The target was a response regulator from Vibrio.

Target sequence: NKRTIMVVDDNESLRKFTAMLLEKQGFEVIQTEDGQQAISALDTNDIDLILMDIEMPVMDGVETSRRIRVSNKPYASVPIIAHTGDSSPVTLDKIGSSGMSDFIVKPADKNRLFDKIANWI

Starting nanobody, numbered sequentially along the chain: QVKLQESGGGLVQPGESLTLSCAVSVRDFNINLMGWYRQAPGKQREMVASILRDGSTTYLDSVKGRFTVSRDNTKNTVKLQMNSLKPEDTAIYYCNARLIIRGEFGRYWGQGTQVTVSS

Folding the sequences together gives this model.
């Protein structure tokens, strides 16, 4: 019953640190660097939750979430928590309208991160 | 305070139709995602249909083509038109809404309405 979290972030240092925190908490972690890699990983892995950076090259988190939600794939309803450096009303509206489940502001306190994840899995 | 009021459940024969409706009591906040979930006895709750603010929809495979979800953003209501009902559609149906209040995502559920399709 080990849960798998995908961490999607183009910032290597933060992505690896976040993955380490989650692994120490007992999660399996899949790391990807952009939205296209994230969708490819969803097609080949059973992923229970996505921690999604918003601003990424190639395909950003907002477009990635929208594509997941309208995909008609088994993972279309997967929990997606935005991992954002910007909590402005405009950004929160984009996060919400793309179908993301929740958000957490960078840099995230580990306890806040774990609390957010627990609400969804 | 956010409240969801569901209506339209009942007992029907196979092949008949029902329309579920849900009103979300909120002003001055946009509802980002609305939808319907169901839970049959002894089973886990599952998503049946969802609809984004822009009208984009997603359906459970087993209801695709028979169920249609729609929303009215001015009244903050969501409806589920259920056609060609089958005994396996028997469940408690729950309205779900997601919105952001004061910078926090909220996930809100209705009390549920029973749909029973006789066998």
């Amino acid at each position: 019953n080990k849960r798998t979290i995908m961490v999607v972030d183009d910032n290597e240092s933060l992505r690896k640190f976040t993955a380490m925190l989650l692994e120490k908490q007992g999660f399996e972690v899949i790391q990807t660097e952009d939205g296209q890699q994230a969708i490819s990983a969803l097609d080949t892995n059973d992923i229970d939750l996505i921690l999604m950076d918003i601003e990424m090259p190639v395909m950003d988190g907002v477009e990635t979430s929208r594509r997941i939600r309208v995909s008609n794939k088994p993972y279309a309803s997967v929990p997606i928590i935005a991992h954002t450096g910007d909590s402005s009303p405009v950004t929160l509206d984009k996060i919400g309208s793309s179908g993301m489940s929740d958000f957490i502001v960078k840099p995230a306190d580990k306890n806040r991160l774990f609390d957010k994840i627990a609400n969804w899995i | 305070q956010v409240k969801l009021q569901e209506s339209g459940g009942g007992l029907v024969q196979p092949g008949e139709s029902l329309t579920l409706s849900c009103a979300v009591s909120v002003r001055d906040f946009n509802i980002n995602l609305m939808g319907w979930y169901r839970q049959a006895p002894g089973k886990q709750r599952e998503m049946v249909a969802s609809i984004l603010r822009d009208g984009s929809t997603t359906y459970l495979d087993s209801v695709k083509g028979r169920f249609t979800v729609s929303r009215d953003n001015t009244k903050n209501t969501v409806k589920l038109q259920m056609n060609s009902l089958k005994p396996e559609d028997t469940a408690i149906y729950y309205c779900n809404a997601r919105l952001i209040i004061r910078g926090e995502f909220g996930r809100y559920w209705g009390q549920g309405t029973q749909v029973t399709v006789s066998s």

All structures and effects described here were computed, and none was measured by experiment.

The predicted effect of F105T, in CDR3 of the starting design, was negative. An aromatic ring gave way to a small polar side chain, but neither version settled reliably on the target, so no contact could account for the difference.

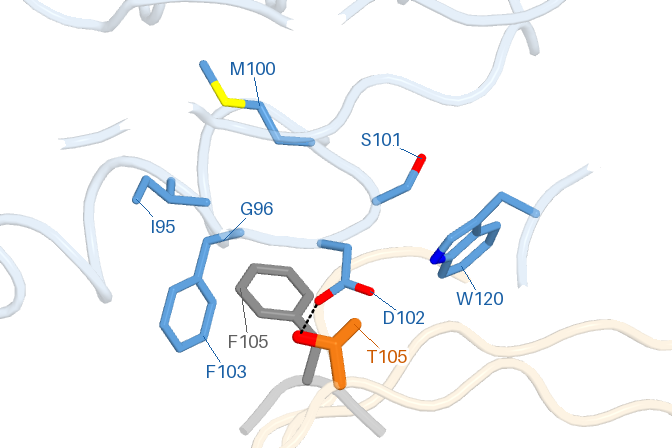
F105T near target I95, G96 and F103, with the old side chain in gray, the new one in orange and target residues in blue. These views use one predicted model apiece and draw its polar contacts as dashes; the discussion ignores those that don't recur across predictions.

The L52R variant was built from the same template, the best design so far, and was predicted to be the weaker binder. It exchanged a hydrophobic CDR2 residue for a long, positive one, and its placement remained uncertain.

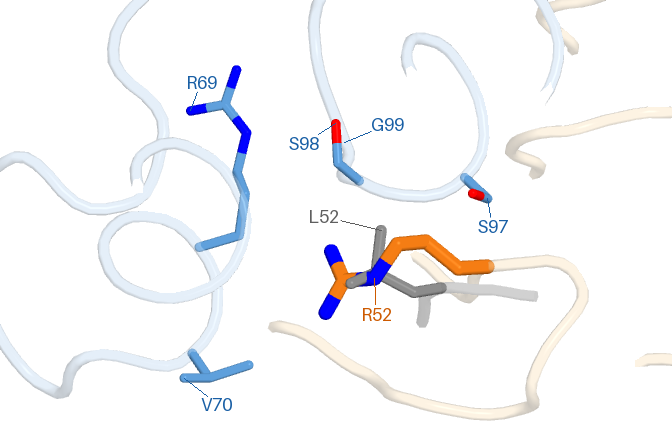
L52R with target R69, V70 and S97.

When R53I and T58A in CDR2 were introduced together with R98I and F105W in CDR3, predicted binding declined. The loops lost positive charge and became more hydrophobic, but no dependable complex emerged, and no single replacement could be blamed.

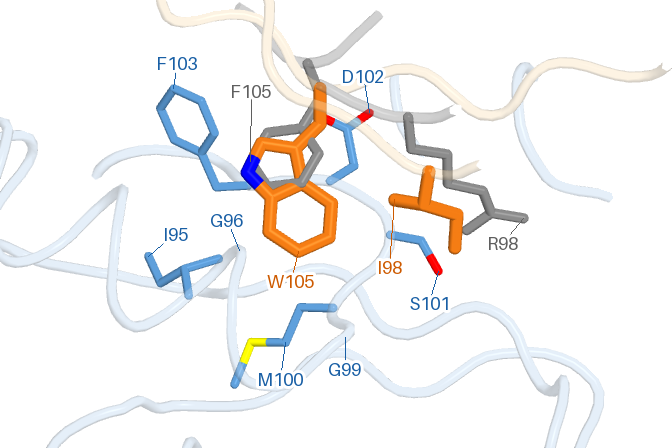
F105W and R98I with target I95, G96 and M100 through F103.

With L52K, predicted affinity worsened. Like arginine, lysine put a positive charge in this CDR2 position without giving the nanobody a defined place to bind.

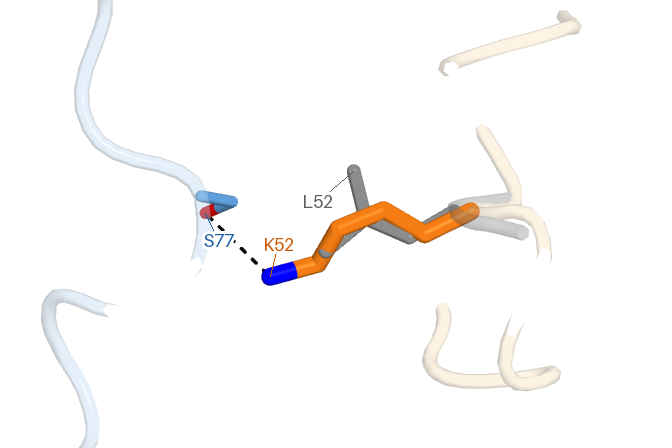
L52K near target S77, with the old binder laid onto the new pose.

Judged by the model, R107D was a loss for binding. This charge reversal in CDR3 also left the orientation unresolved, and the starting design remained the template.

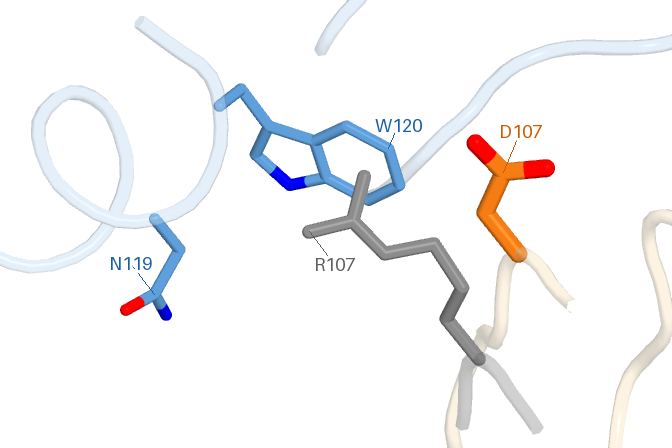
R107D with target N119 and W120.

The predicted effect of G103L was strongly positive. The glycine version had no reliable placement, whereas this variant docked with its new CDR3 leucine against target P89 and L92. Leucine offers a nonpolar surface and restricts the backbone more than glycine does, and either property may have helped to seat the loop. This variant became the template.

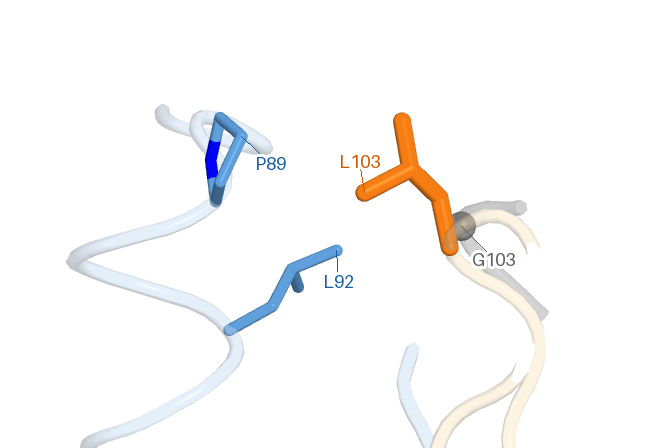
G103L with target P89 and L92.

The T58N variant, built from the new template, was predicted to be a much weaker binder. In CDR2, T58 had rested against target R69 and V70 and made hydrogen bonds to target N72, including its backbone. With asparagine, the complex was no longer well defined. Losing threonine's methyl group may have cost packing that this template relied on.

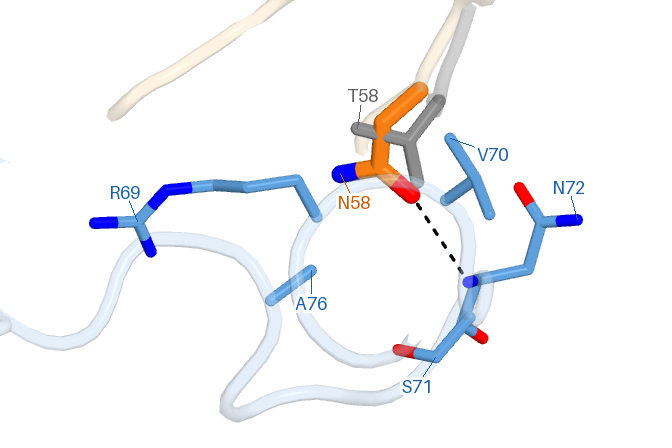
T58N with target R69, V70 and N72.

When L33I was introduced into CDR1, predicted binding declined sharply. Leucine had made no consistent contact, while isoleucine reached target G99. Binder N32 gained hydrogen bonds to target D93 and S97, and binder R53 gained one to S97. However, N32 stopped packing on S97, framework M47 left target S77, and binder S56 lost its bond to target R66. Branching closer to the backbone seemed to shift the surrounding interface, and the new bonds did not make up for it.

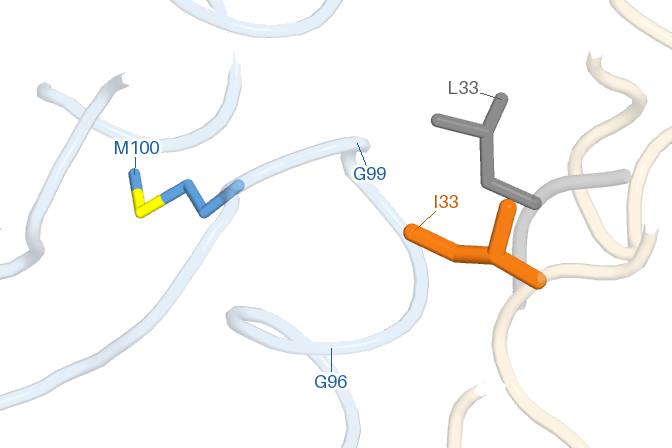
L33I with target G96, G99 and M100.

With S56D and Y59Q in CDR2 and E104D and R107A in CDR3, predicted affinity worsened greatly. In the template, S56 had hydrogen-bonded to target R66, the backbone of Y59 had bonded to target N72, and E104 had formed a salt bridge with target R112. Binder R107 had lain against target W120 while bonding to the backbone of N119. The variant lacked a reliable placement, and with so many contacts disturbed at once, the cause could not be isolated.

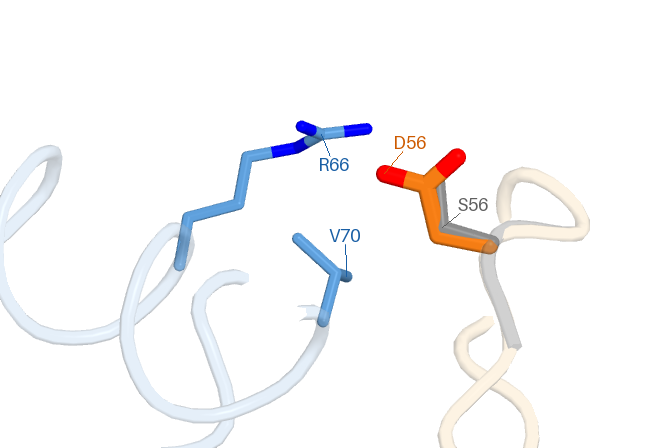
S56D with target R66 and V70, the variant laid onto the earlier design's pose.

In the model, combining N32L, T58N, L103M and F105W was a large loss for binding. Binder N32 had packed against target G96 and S97, T58 against R69 and V70, and L103 against P89 and L92. Binder F105 had covered target L92, I95, G96 and S101 through F103. No clear docking survived. Tryptophan may have been too large for that patch, but T58N had already unsettled this template by itself.

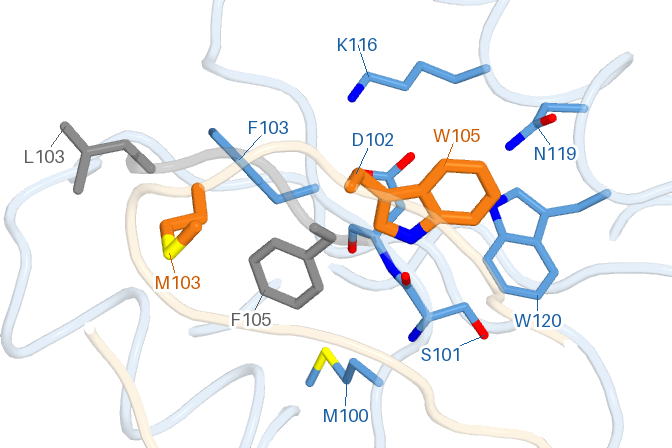
F105W and L103M near target M100 through F103 and W120, the variant laid onto the earlier design's pose.

The joint effect of R53K, D54N and Y59R in CDR2 and I100L in CDR3 was predicted to be strongly negative. Binder R53 and D54 had formed salt bridges with target D93 and R66, respectively. The Y59 backbone had bonded to target N72, and I100 had touched target L92. The variant's position became uncertain. Even similar side chains differ in useful ways: asparagine lacks aspartate's charge, and lysine lacks arginine's broad bonding tip. Which change mattered was not resolved.

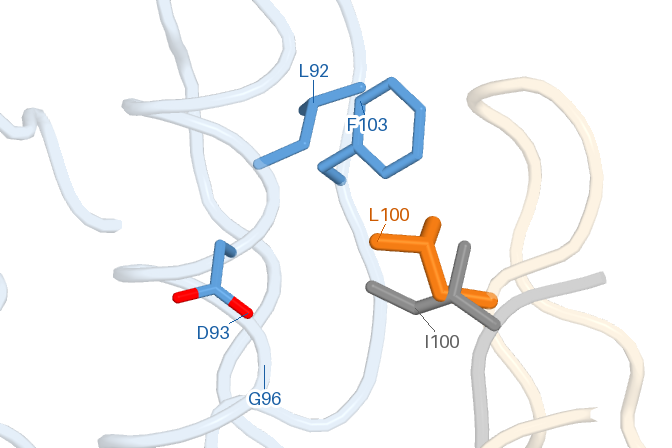
I100L with target L92, D93 and G96.

The variant carrying L33I, S56G, T58N and I100V was predicted to be the stronger binder. Binder I33 met target G99, and N58 kept a hydrogen bond to the backbone of target N72, though not threonine's packing. G56 only grazed target R66 and V70, giving up serine's bond, and V100 no longer held target L92. Framework K64 gained a bond to the N72 backbone, while binder M47 and L103 lost contact with target S77 and P89, respectively.

These contacts did not readily explain the gain, especially as L33I and T58N had each been harmful alone. Perhaps the smaller residues at 56 and 100 let the loops accommodate them. All four replacements passed into the template.

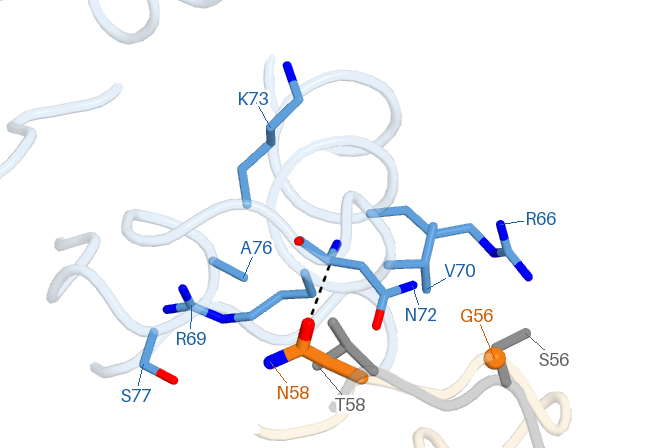
T58N and S56G with target R66, R69, V70 and N72.

When L52Y was introduced into this template, predicted binding fell steeply. The CDR2 leucine had lain against target R69, whose side chain has a nonpolar stem. With tyrosine, the nanobody had no dependable orientation, which suggested that a rigid ring was too bulky there.

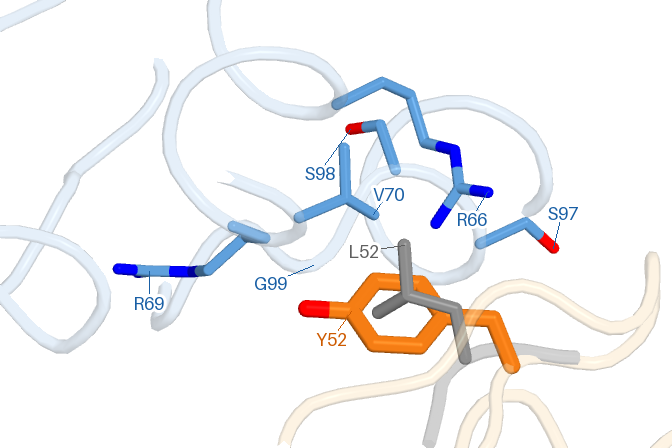
L52Y with target R66, R69 and V70.

With L52I, L103V, F105S and R107K together, predicted affinity was much worse. Binder I52 kept target R69 and added S98 and G99, and K107 still lay on target W120. The shorter V103, however, lost target L92. S105 traded the ring's broad contact, from target I95 and G96 to F103, for packing on D102 and hydrogen bonds to D102 and W120.

Elsewhere, binder N32 and R53 gained bonds to the target backbone and I33 reached target R69, while the N32 contact with target S97 and the K64 bond to target N72 disappeared. Reduced hydrophobic coverage by CDR3 was a plausible cause, although no replacement was tested separately.

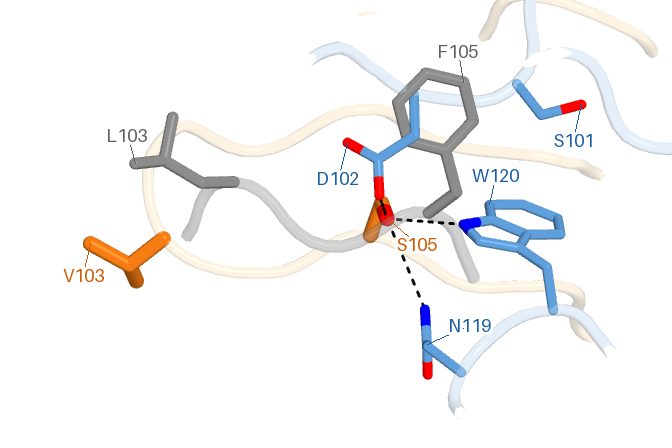
F105S and L103V near target S101, D102 and W120, with the old binder laid onto the new pose.

By the model's account, N32S was a large loss for binding. In CDR1, asparagine had packed on target G96 and S97. Serine kept G96 and gained a hydrogen bond to its backbone, but no longer reached S97. So modest a change in contacts did not fully explain the drop.

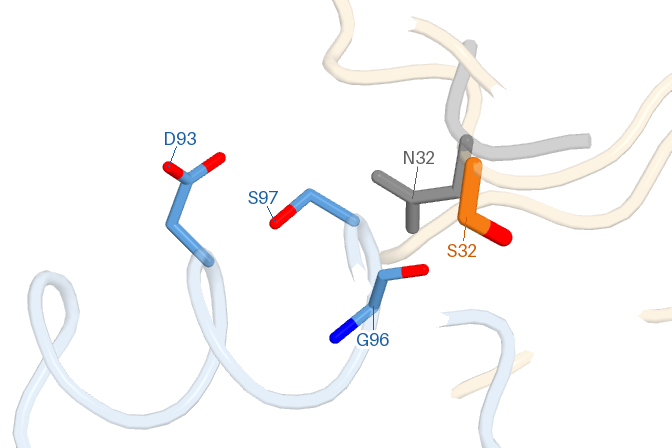
N32S with target D93, G96 and S97.

The predicted effect of G56D was strongly negative. Glycine had only brushed target R66 and V70, and aspartate left the docking undefined. An acid near arginine might look attractive, but binder D54 was already close by. Crowding, repulsion between the acids or lost flexibility in the CDR2 turn could have outweighed any attraction.

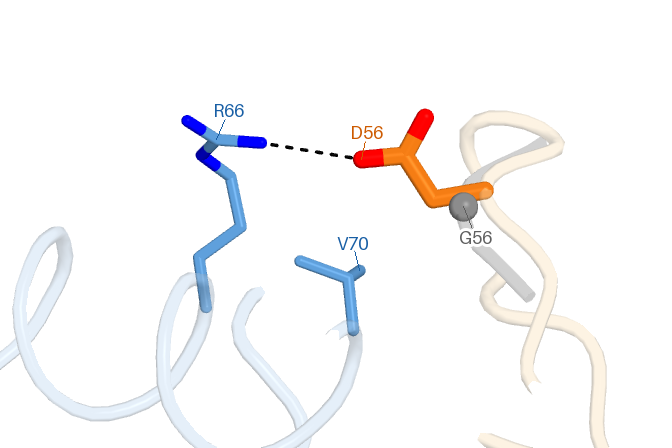
G56D with target R66 and V70.

The N32Q variant was predicted to bind much more weakly than the template. Glutamine preserved the packing on target G96 and S97 and added hydrogen bonds to D93 and the S97 backbone. Yet binder L52 lost target R69, and binder N58 lost its bond to target N72. The longer side chain may have gained its local contacts by displacing CDR2. Together with the serine result, this suggested that asparagine's length suited the position.

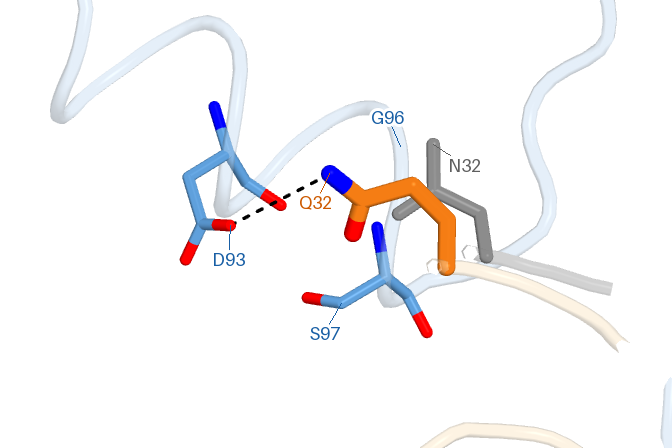
N32Q with target D93, G96 and S97.

When R98N was introduced into CDR3, predicted binding improved. Arginine had packed on target W120, but it also sat close to the positive charge of target R69. The neutral asparagine made only glancing contact with target M100, S101 and W120. Relief of repulsion probably outweighed the lost packing, even though binder N32, I33 and K64 also lost their respective contacts with target S97, G99 and the N72 backbone. R98N was carried into the template.

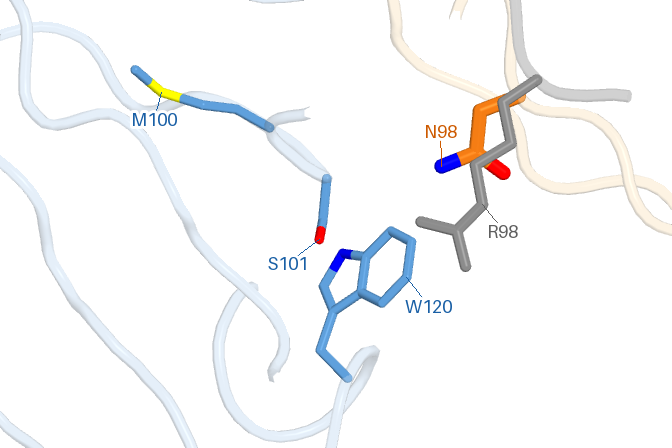
R98N with target M100, S101 and W120.

With L52Y on this updated template, predicted affinity worsened greatly. Leucine's contact with target R69 again gave way to an uncertain placement. Removing the arginine at binder position 98 had apparently not made room for the ring.

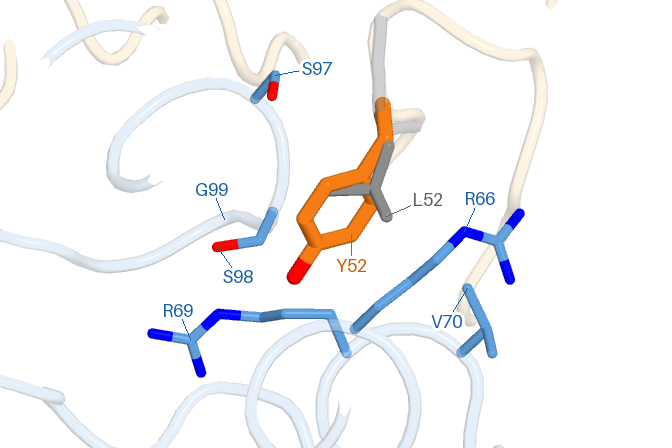
L52Y with target R66, R69 and V70, the variant laid onto the earlier design's pose.

The best design overall carried L33I, S56G, T58N, R98N, I100V and G103L. It had a confidently modelled interface and was predicted to bind far better than the starting nanobody.

Final sequence: QVKLQESGGGLVQPGESLTLSCAVSVRDFNINIMGWYRQAPGKQREMVASILRDGGTNYLDSVKGRFTVSRDNTKNTVKLQMNSLKPEDTAIYYCNANLVIRLEFGRYWGQGTQVTVSS

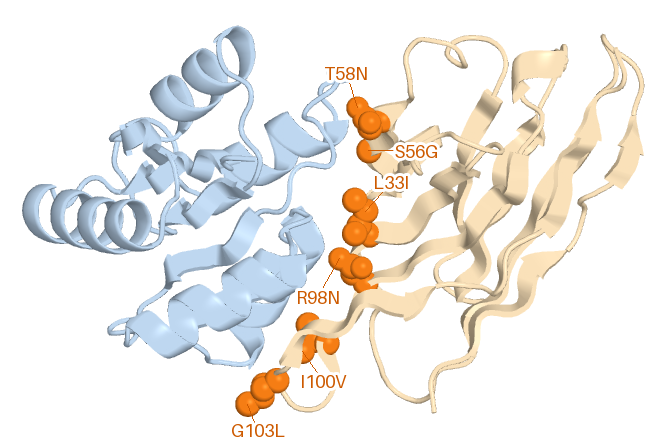
The whole final complex, with the target in pale blue, the binder in pale orange and the side chains that differ from the start as orange spheres.

The predictions favored hydrophobic coverage from CDR3. Leucine at binder position 103, against target P89 and L92, gave the clearest single gain. Binder F105 spanned target I95, G96 and S101 through F103, while binder R107 lay on target W120 and bonded to the N119 backbone. At binder position 98, a small neutral residue was preferred to arginine, probably because target R69 was near.

In CDR2, the favored arrangement paired binder R53 with target D93 and binder D54 with target R66, and kept leucine at 52 against target R69. Binder N58 and the backbone of Y59 hydrogen-bonded to target N72, with framework K64 and M47 resting on target N72 and S77. In CDR1, asparagine at 32, against target G96, outperformed both a shorter and a longer polar residue.

The predictions argued against tyrosine or a positive charge at binder position 52, aspartate at 56, and replacing F105, although most of the evidence at 105 came from combined changes. They supported L33I and T58N only as part of the set with S56G and I100V. They also warned against adding hydrogen bonds at the expense of the fit already present across the loops.